Mutating a minibinder against an archaeal 4Fe-4S binding protein

The starting design was an 84-residue minibinder, modelled with its first two helices lying against a 4Fe-4S binding protein from a Candidatus Aenigmatarchaeota archaeon. All structures and binding effects described here came from computer prediction, not from experiments.

Target: MPPIIVQEKCIGCGACVAVCPYQALEMDEDNIAELVIDKCKDDWSCVPVCPTEAVLKPPADFKVTKRVYTEKEIEQMGLIVKGTNAFWKEKKE

Starting design: SPNRRRGKRVMERIRGNYVRSIKEGASKSDMDINIRHMRLLHDFLRGKEIDEEEVRELKREAKNVSDRELREILEDIIDVVENQ

Here is the predicted structure of the unmutated complex.
């Protein structure tokens, strides 16, 4: 399961890009990390290296469909962020 | 602003330094001050309002960085932010 990248928390450090063995992340023109979804192989090296906790582990049944998310989008999807993890606000069923 | 292009070049420099610091195990103190300056520059480049008191604090802290390359980058960040 690919990571959730939180736009508002990213400061453009590039650590996640540098550590990914599959080149599944890139810096965009606004200095924000973006996921290259097709390249991600669920390595998770990008999560612990982020100094601002902008790269999150989603719940196991979450499908990452965007290169980067806003905090508003994360809230609207029913997720709660705790550290580097995202959890469902309510049980899915 | 006239400093945005310079700011983008300085962002590339501090990013490179930060990634190298992770690889080489730089001091925790230098890594922490790198992050704080990088956040300041990031906020500046995105047009956010800058807290002048924070700039003064970071300017003082940059002078105390032991690594010369990092210190020079941090001083350039402060110059970019102060001289719009």
């Amino acid at each position: 399961m690919p990571p959730i990248i939180v736009q508002e928390k990213c400061i453009g450090c590039g650590a996640c890009v540098a550590v990914c063995p599959y080149q599944a992340l890139e810096m965009d023109e606004d200095n924000i990390a973006e996921l290259v979804i097709d390249k991600c192989k669920d390595d998770w090296s990008c999560v612990p290296v982020c100094p601002t906790e902008a790269v999150l582990k989603p719940p196991a049944d979450f499908k990452v469909t965007k290169r980067v998310y806003t905090e508003k989008e994360i809230e609207q999807m029913g997720l709660i962020v705790k550290g580097t993890n995202a959890f469902w606000k309510e049980k899915k069923e | 602003s006239p400093n945005r292009r310079r700011g983008k070049r300085v962002m590339e420099r501090i990013r490179g330094n930060y990634v190298r610091s992770i690889k080489e195990g730089a001091s925790k103190s230098d890594m922490d001050i790198n992050i704080r300056h990088m956040r300041l520059l990031h906020d500046f480049l995105r047009g956010k309002e800058i807290d002048e008191e924070e700039v003064r604090e970071l300017k003082r802290e940059a002078k105390n960085v032991s690594d010369r390359e990092l210190r020079e980058i941090l001083e350039d960040i402060i110059d970019v932010v102060e001289n719009q």

On binder helix 1, Arg15 hydrogen-bonded to the target's Gly12 backbone and Asn31 side chain and rested against its Cys13 and Gly14. Met11 met target Asn31, Tyr18 covered target Cys13, Ala15 and Pro51, and Val19 touched target Ala18. On helix 2, Ile35, Met38 and Arg39 lay against target Pro51, Cys13 and Ile11, respectively. His42 also touched target Ile11 and hydrogen-bonded to target Asn31 and the Cys10 backbone.

Each step mutated the template, meaning the best design so far, and was compared with it. All mutations were in the binder.

Step 1. Evaluated the Met11Leu, Tyr18His variant; predicted verdict: detrimental. No reliable pose emerged, so the new contacts were unknown. Both replacements shortened the reach of helix 1, possibly loosening its hold on target Asn31 and Pro51, but their effects could not be separated. The template was unchanged.

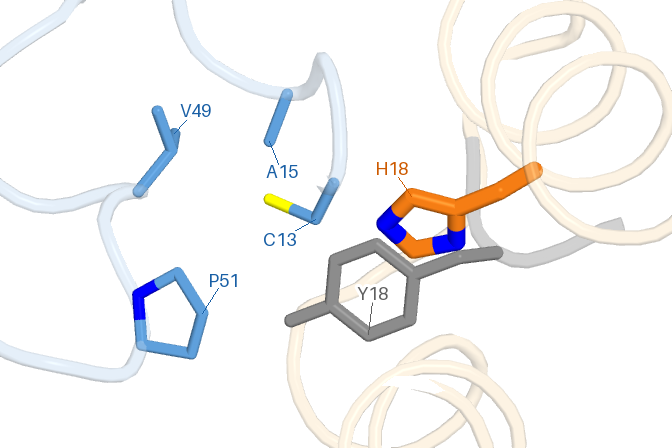
Tyr18His beside target Cys13, Ala15, Val49 and Pro51, with the old side chain gray, the new one orange and target residues blue. Dashes in these pictures mark polar contacts in a single prediction; the text follows the consensus of the predictions, so the two can differ.

Step 2. With Arg15Gln and Ile35Val, engagement with the target was predicted to be enhanced. Gln15 kept the hydrogen bonds to target Gly12 and Asn31, giving up only the Gly14 contact, and Val35 still reached target Pro51. A neutral amide could evidently do the arginine's bonding with a shorter, less flexible chain. Both mutations entered the template.

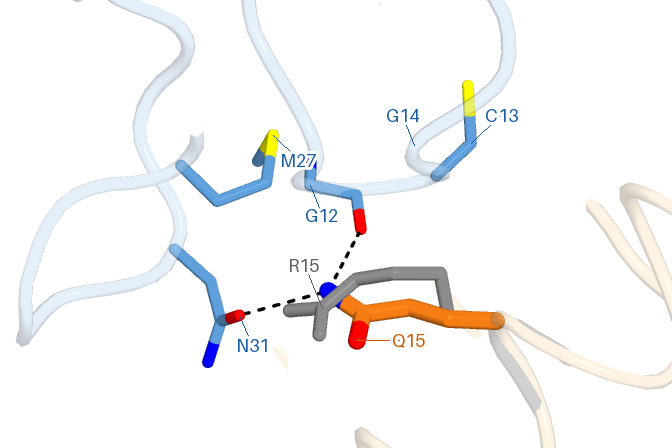
Arg15Gln with target Gly12, Cys13, Gly14, Met27 and Asn31.

Step 3. Gln15Trp with Tyr18Leu was expected to make the design bind far worse. The complex could not be modelled with confidence. A bulky indole probably could not reproduce glutamine's bonds to target Gly12 and Asn31, and leucine removed the ring beside target Cys13. Neither was kept.

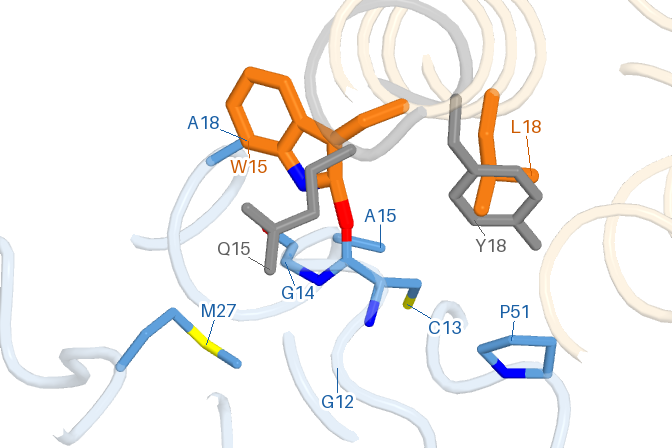
Gln15Trp and Tyr18Leu near target Gly12, Cys13, Ala15 and Pro51.

Step 4. Evaluated Tyr18His with Ile22Leu; predicted verdict: beneficial. His18 retained only target Cys13, and Met38 lost a contact with target Ile11, but Leu22 added target Val49 to its Ala15 contact. Leucine, which branches farther from the backbone and suits helices, may have fitted this nonpolar patch better. The pair was carried forward.

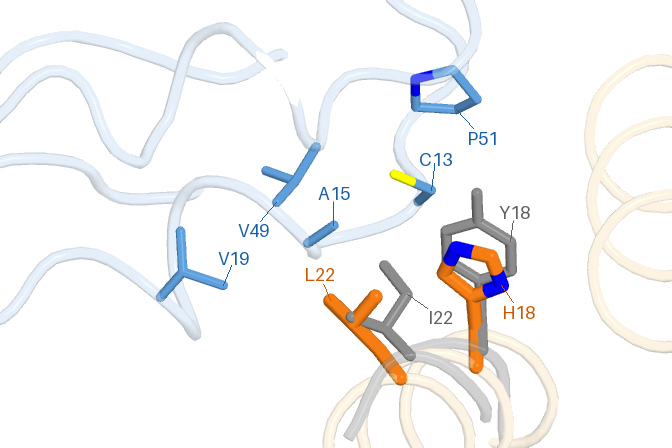
Tyr18His and Ile22Leu facing target Cys13, Ala15, Val49 and Pro51.

Step 5. On taking Met11Phe and His18Ile, the binder was predicted to engage the target less well. Phe11 settled on target Gly12 and Asn31, which methionine had only grazed, and Ile18 still touched target Cys13. Lys28 gained contacts at target Cys50 and Pro51, and Met38 regained target Ile11. However, Gln15 lost its bond to target Asn31, and His42 its bonds to the target's Cys10 and Ile11 backbone. The template stayed.

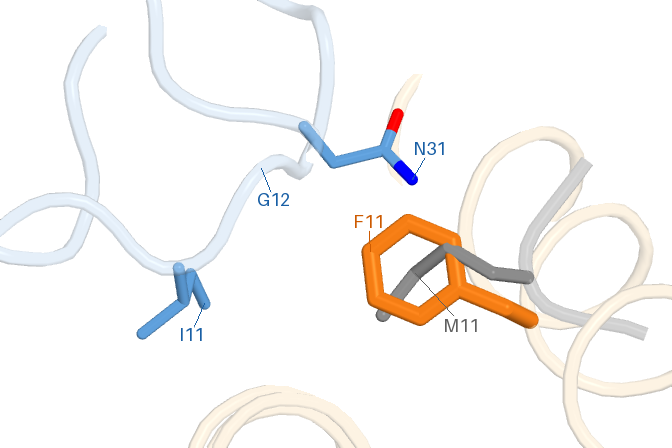
Met11Phe beside target Ile11, Gly12 and Asn31.

Step 6. Gln15Leu alone made the design bind far worse in the prediction, which gave no dependable pose. Leucine is close to glutamine in size, but its side chain cannot hydrogen-bond. This suggested that the bonds to target Gly12 and Asn31 anchored the interface. Gln15 was retained.

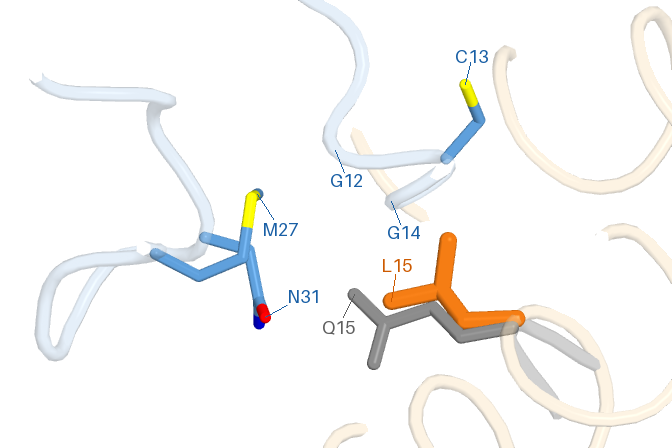
Gln15Leu laid onto the earlier design's pose, near target Gly12, Cys13 and Asn31.

Step 7. Evaluated Gln15Glu with Leu22Tyr; predicted verdict: strongly detrimental. Again the binder had no trustworthy placement. Charged glutamate lacks the donor that a backbone carbonyl such as target Gly12's needs, and tyrosine may have crowded target Ala15 and Val49. Both were discarded.

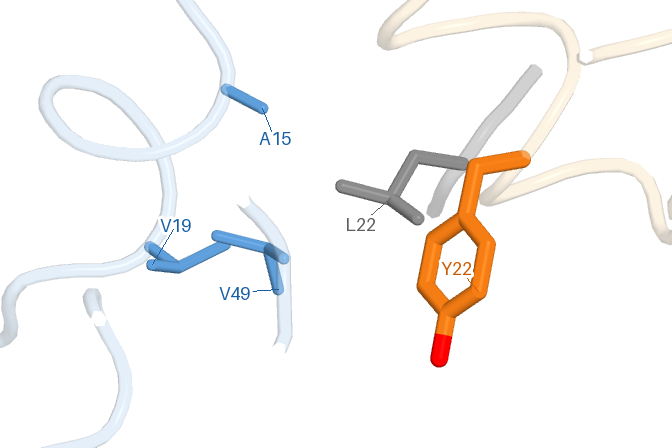
Leu22Tyr laid onto the earlier design's pose, beside target Ala15, Val19 and Val49.

Step 8. With Met11Phe alone, modelled engagement was enhanced. The flat ring lay on target Gly12 and Asn31, plausibly because glycine leaves the backbone open to close approach. His42 moved its backbone bonds from target Cys10 and Ile11 to Asp30 and Asn31. Val19 gained target Gly14, while Gln15 lost its Cys13 contact. Phe11 joined the template, and the comparison implicated His18Ile in the step 5 setback.

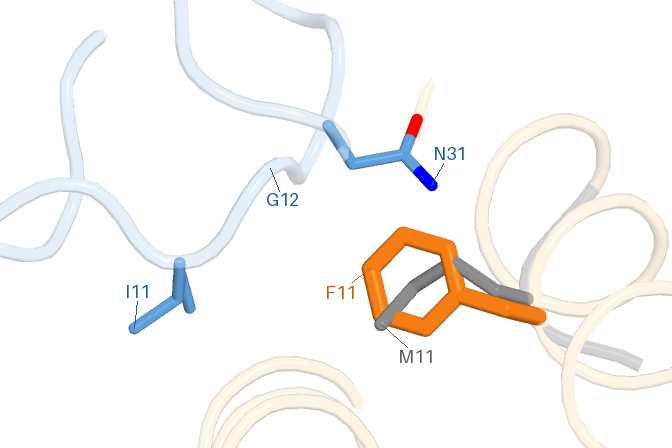
Met11Phe against target Ile11, Gly12 and Asn31.

Step 9. His18Tyr left the design binding about the same, as computed. The longer ring reached target Pro51 as well as Cys13, and Met38 picked up target Ile11, yet the added contact brought no clear benefit. Either ring apparently served here, and His18 stayed.

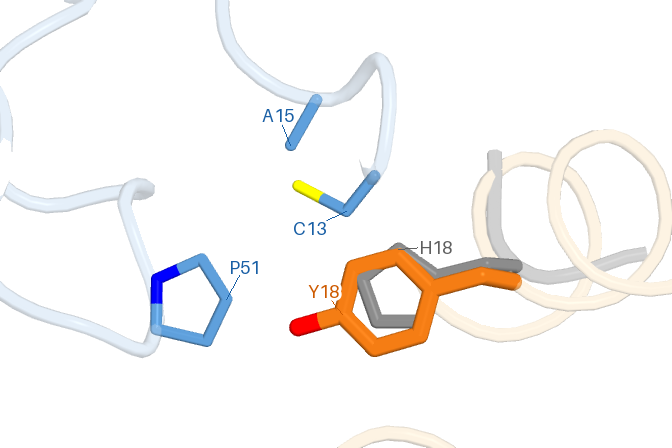
His18Tyr with target Cys13, Ala15 and Pro51.

Step 10. Evaluated Gly16Glu with His42Ala; predicted verdict: strongly detrimental. Position 16 had no stable target contact in either form. Ala42 only brushed target Ile11 and lost histidine's bonds to the target's Asp30 and Asn31 backbone. That loss seemed the likelier cause, and a new bond from Arg46 to the target's Cys10 backbone did not compensate. The template stood.

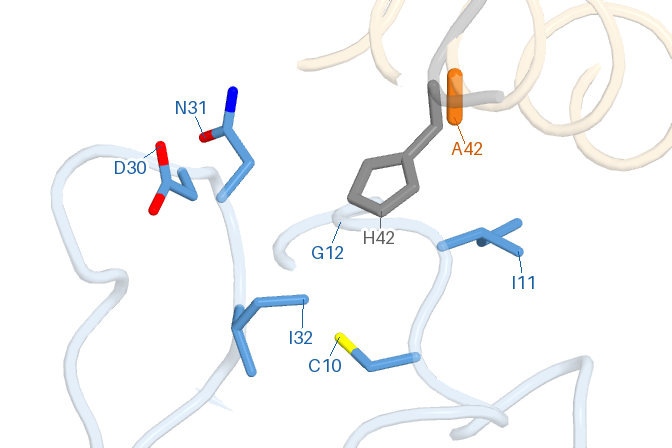
His42Ala near target Cys10, Ile11, Asp30 and Asn31.

Step 11. With Leu22Tyr, Val35Glu and His42Tyr, engagement was expected to be severely impaired. The pose was too uncertain to read contacts from. Glutamate put a charge where valine had met target Ile11 and Pro51, and the tyrosines added bulk at two interface positions. Any of these could have been responsible, and none was kept.

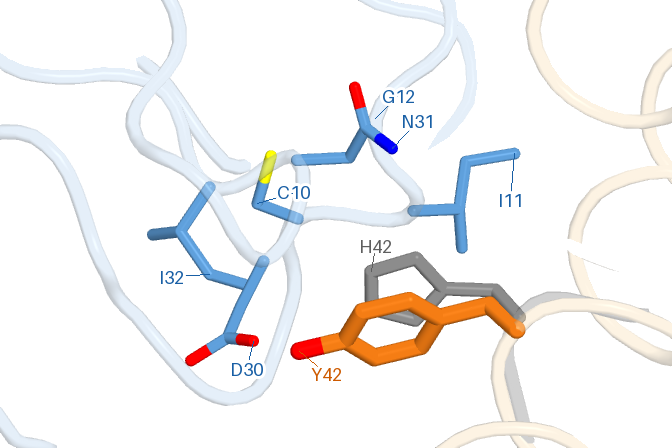
His42Tyr laid onto the earlier design's pose, near target Ile11, Asp30 and Asn31.

Step 12. His18Tyr, Ser29Glu and Asp43Met together were predicted to make the design bind better. As in step 9, Tyr18 gained target Pro51 and Met38 gained target Ile11. Since tyrosine alone had been neutral, the difference pointed to Glu29, Met43 or both. Neither held a target contact, so an effect on helix 2 itself was only a guess. All three entered the template.

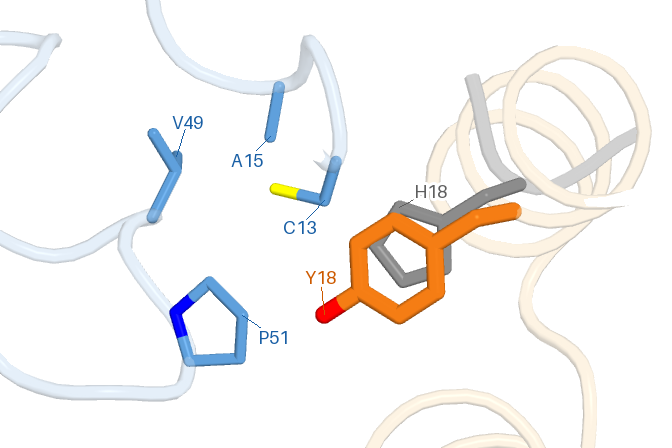
His18Tyr beside target Cys13, Ala15, Val49 and Pro51.

Step 13. Evaluated the Glu54Val variant; predicted verdict: detrimental. This helix 3 position lay away from the target, yet Tyr18 lost target Pro51, and Val35 and Met38 lost target Ile11. How the change reached the interface was unclear. It was not adopted.

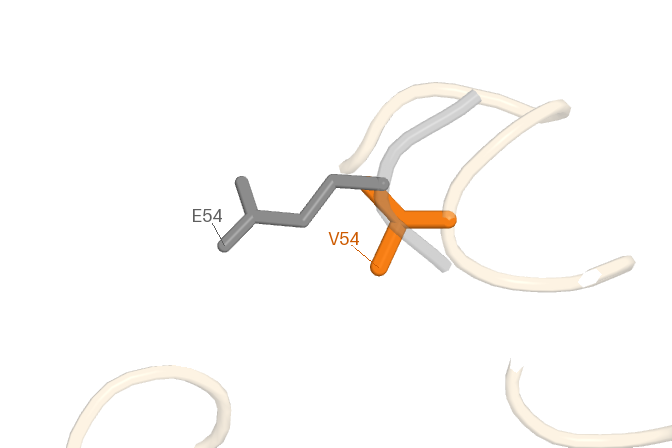
Glu54Val, with no target residue close enough to be drawn.

Step 14. With Gln15Asn and Val19Leu, predicted engagement was greatly impaired. Asn15 touched target Cys13 but bonded to neither Gly12 nor Asn31, probably because its amide fell one carbon short. Leu19 exchanged target Gly14 for Ala15 while keeping Ala18, and may also have contributed. The template was unchanged.

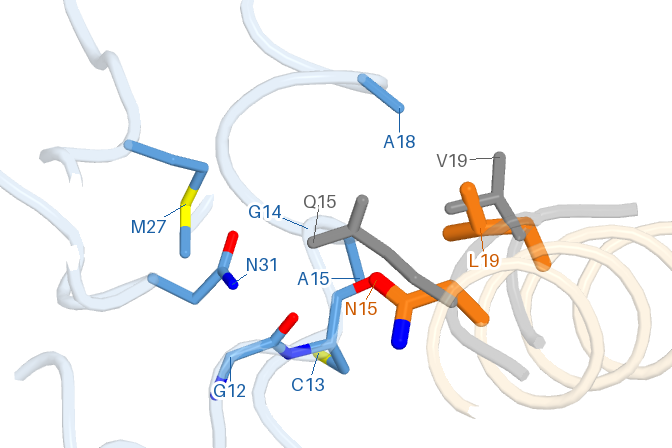
Gln15Asn and Val19Leu near target Gly12, Cys13, Ala15, Ala18 and Asn31.

Step 15. Leu22Phe with Val35Ser was computed to make the design bind far worse. Phe22 added target Val19 to the Val49 contact, while Ser35 kept target Pro51 but lost Ile11. A small hydroxyl side chain likely covered that nonpolar pair poorly, though the larger ring could also have been at fault. Both were dropped.

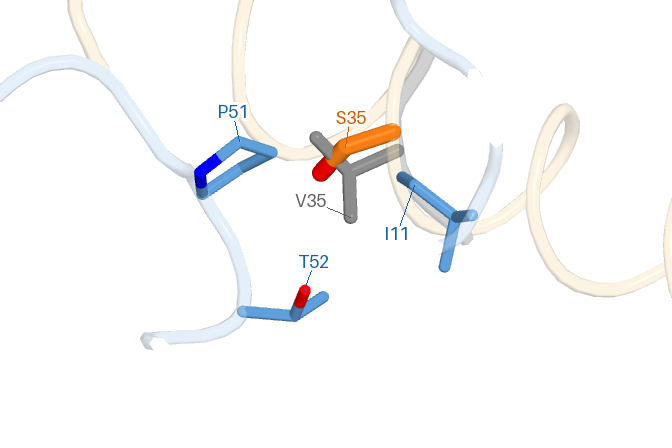
Val35Ser beside target Ile11, Pro51 and Thr52.

Step 16. Evaluated Asn34Met, Phe44Trp and Glu54Val together; predicted verdict: beneficial. None made lasting contact with the target, and Tyr18 lost target Pro51, so the contacts did not explain the gain. Glu54Val alone had hurt, which suggested that the helix 2 mutations offset it or changed its effect. All three were carried forward.

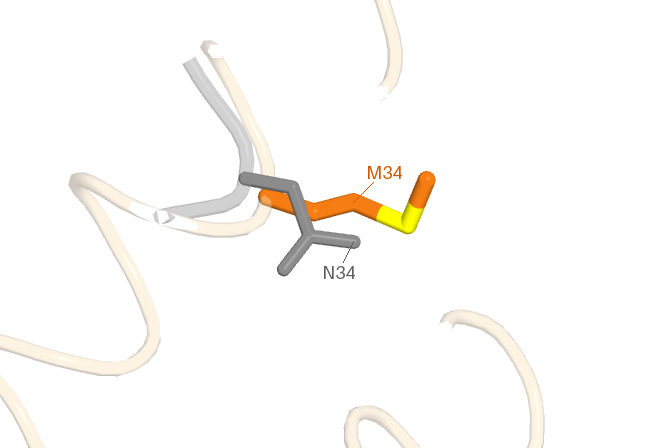
Asn34Met, with no target residue near enough to appear.

Step 17. With Phe11Trp, Gln15Lys and Leu22Ile, modelled engagement was heavily impaired. Trp11 added target Ile11, but Lys15 only touched target Cys13, losing both hydrogen bonds, and Ile22 gave up target Val49. Val19 and Met38 also lost target Gly14 and Ile11, respectively. Lysine's single amine apparently could not bridge the two partners of the amide. The template stayed.

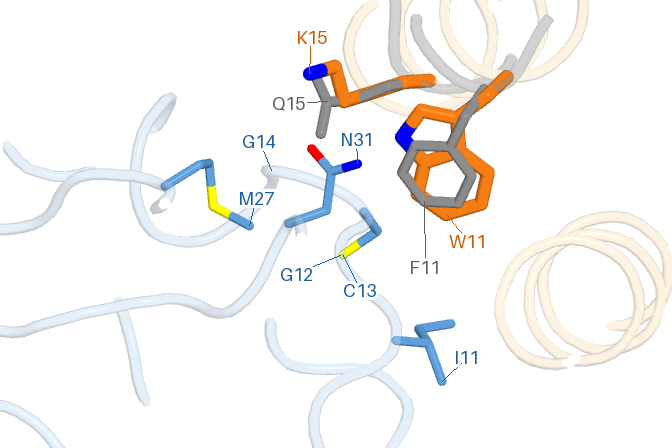
Phe11Trp and Gln15Lys with target Ile11, Gly12, Cys13 and Asn31.

Step 18. Phe11Leu, Val19Thr and Arg39Gln were predicted to make the design bind much worse. Thr19 and Gln39 kept their predecessors' contacts, whereas Leu11 lost target Gly12. Gln15 gained target Cys13, Val35 lost target Ile11, and His42 swung from the target's Asp30 and Asn31 backbone to Cys10. This largely reversed step 8, making the missing ring a plausible cause. None was adopted.

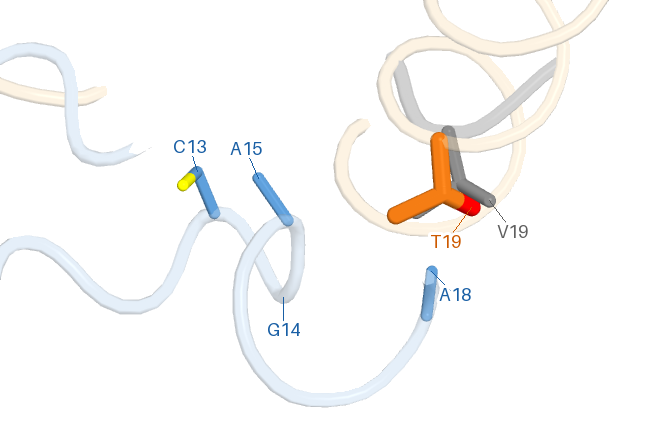
Val19Thr beside target Cys13, Gly14, Ala15 and Ala18.

Step 19. Evaluated Phe11Leu, Gln15Arg and Val35Ile; predicted verdict: strongly detrimental. Arg15 spread over target Cys13, Gly14 and Met27 and bonded to Asn31, but not to Gly12. Leu11 also lost target Gly12, Ile35 lost target Ile11, and His42 again shifted to target Cys10. Arginine's wider contact evidently did not offset these losses, and the template was retained.

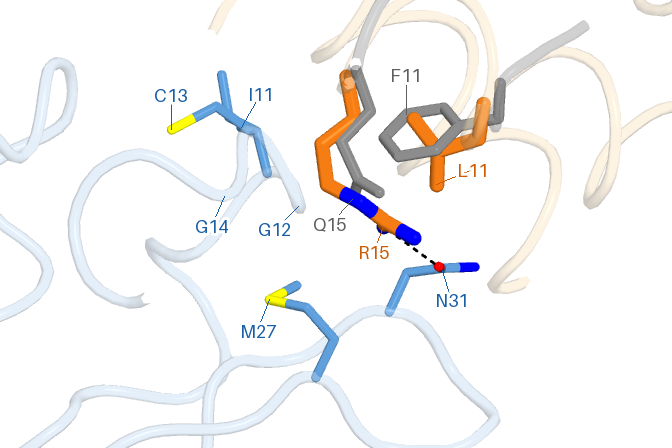
Gln15Arg and Phe11Leu near target Gly12, Cys13, Gly14, Met27 and Asn31.

The best design overall came from step 16. It had a confidently modelled interface and was predicted to bind far better than the start. It carried Met11Phe, Arg15Gln, Ile22Leu, Ser29Glu, Asn34Met, Ile35Val, Asp43Met, Phe44Trp and Glu54Val, with position 18 back at tyrosine.

Final design: SPNRRRGKRVFERIQGNYVRSLKEGASKEDMDIMVRHMRLLHMWLRGKEIDEEVVRELKREAKNVSDRELREILEDIIDVVENQ

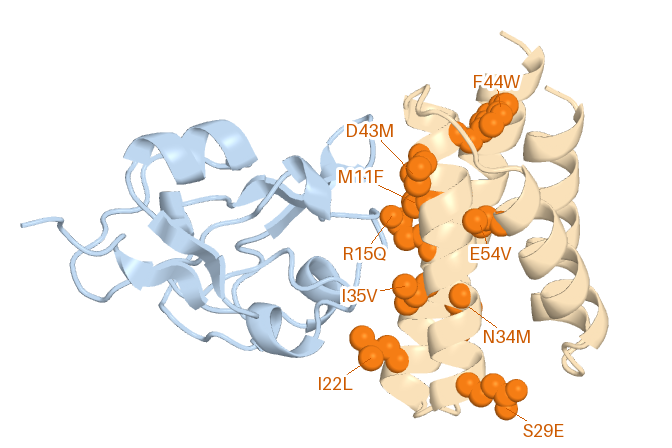
The final complex, with the target pale blue, the binder pale orange and side chains differing from the start as orange spheres.

The predictions favored a binder that hydrogen-bonded to the target's exposed loops and surrounded those bonds with moderate nonpolar contact. The clearest preferences were binder Gln15, bridging target Gly12 and Asn31, and binder Phe11, lying flat on the same two residues. Binder His42 added bonds to the target's Asp30 and Asn31 backbone, although it was never replaced alone.

Around them, the models favored tyrosine or histidine at binder position 18 over target Cys13, and mid-sized aliphatic residues: Val19 on target Gly14 and Ala18, Leu22 on target Ala15 and Val49, and Val35 on target Ile11 and Pro51. Binder Met38 and Arg39 completed the cover of target Ile11.

The predictions argued against any side chain at binder position 15 that could not make both bonds. Leucine at 11, isoleucine at 18, aromatics at 22, polar residues at 35 and replacements of His42 also appeared only in poorer designs, though always alongside other mutations. Extra contacts did not by themselves improve predicted binding, and changes outside the interface depended on the mutations that accompanied them.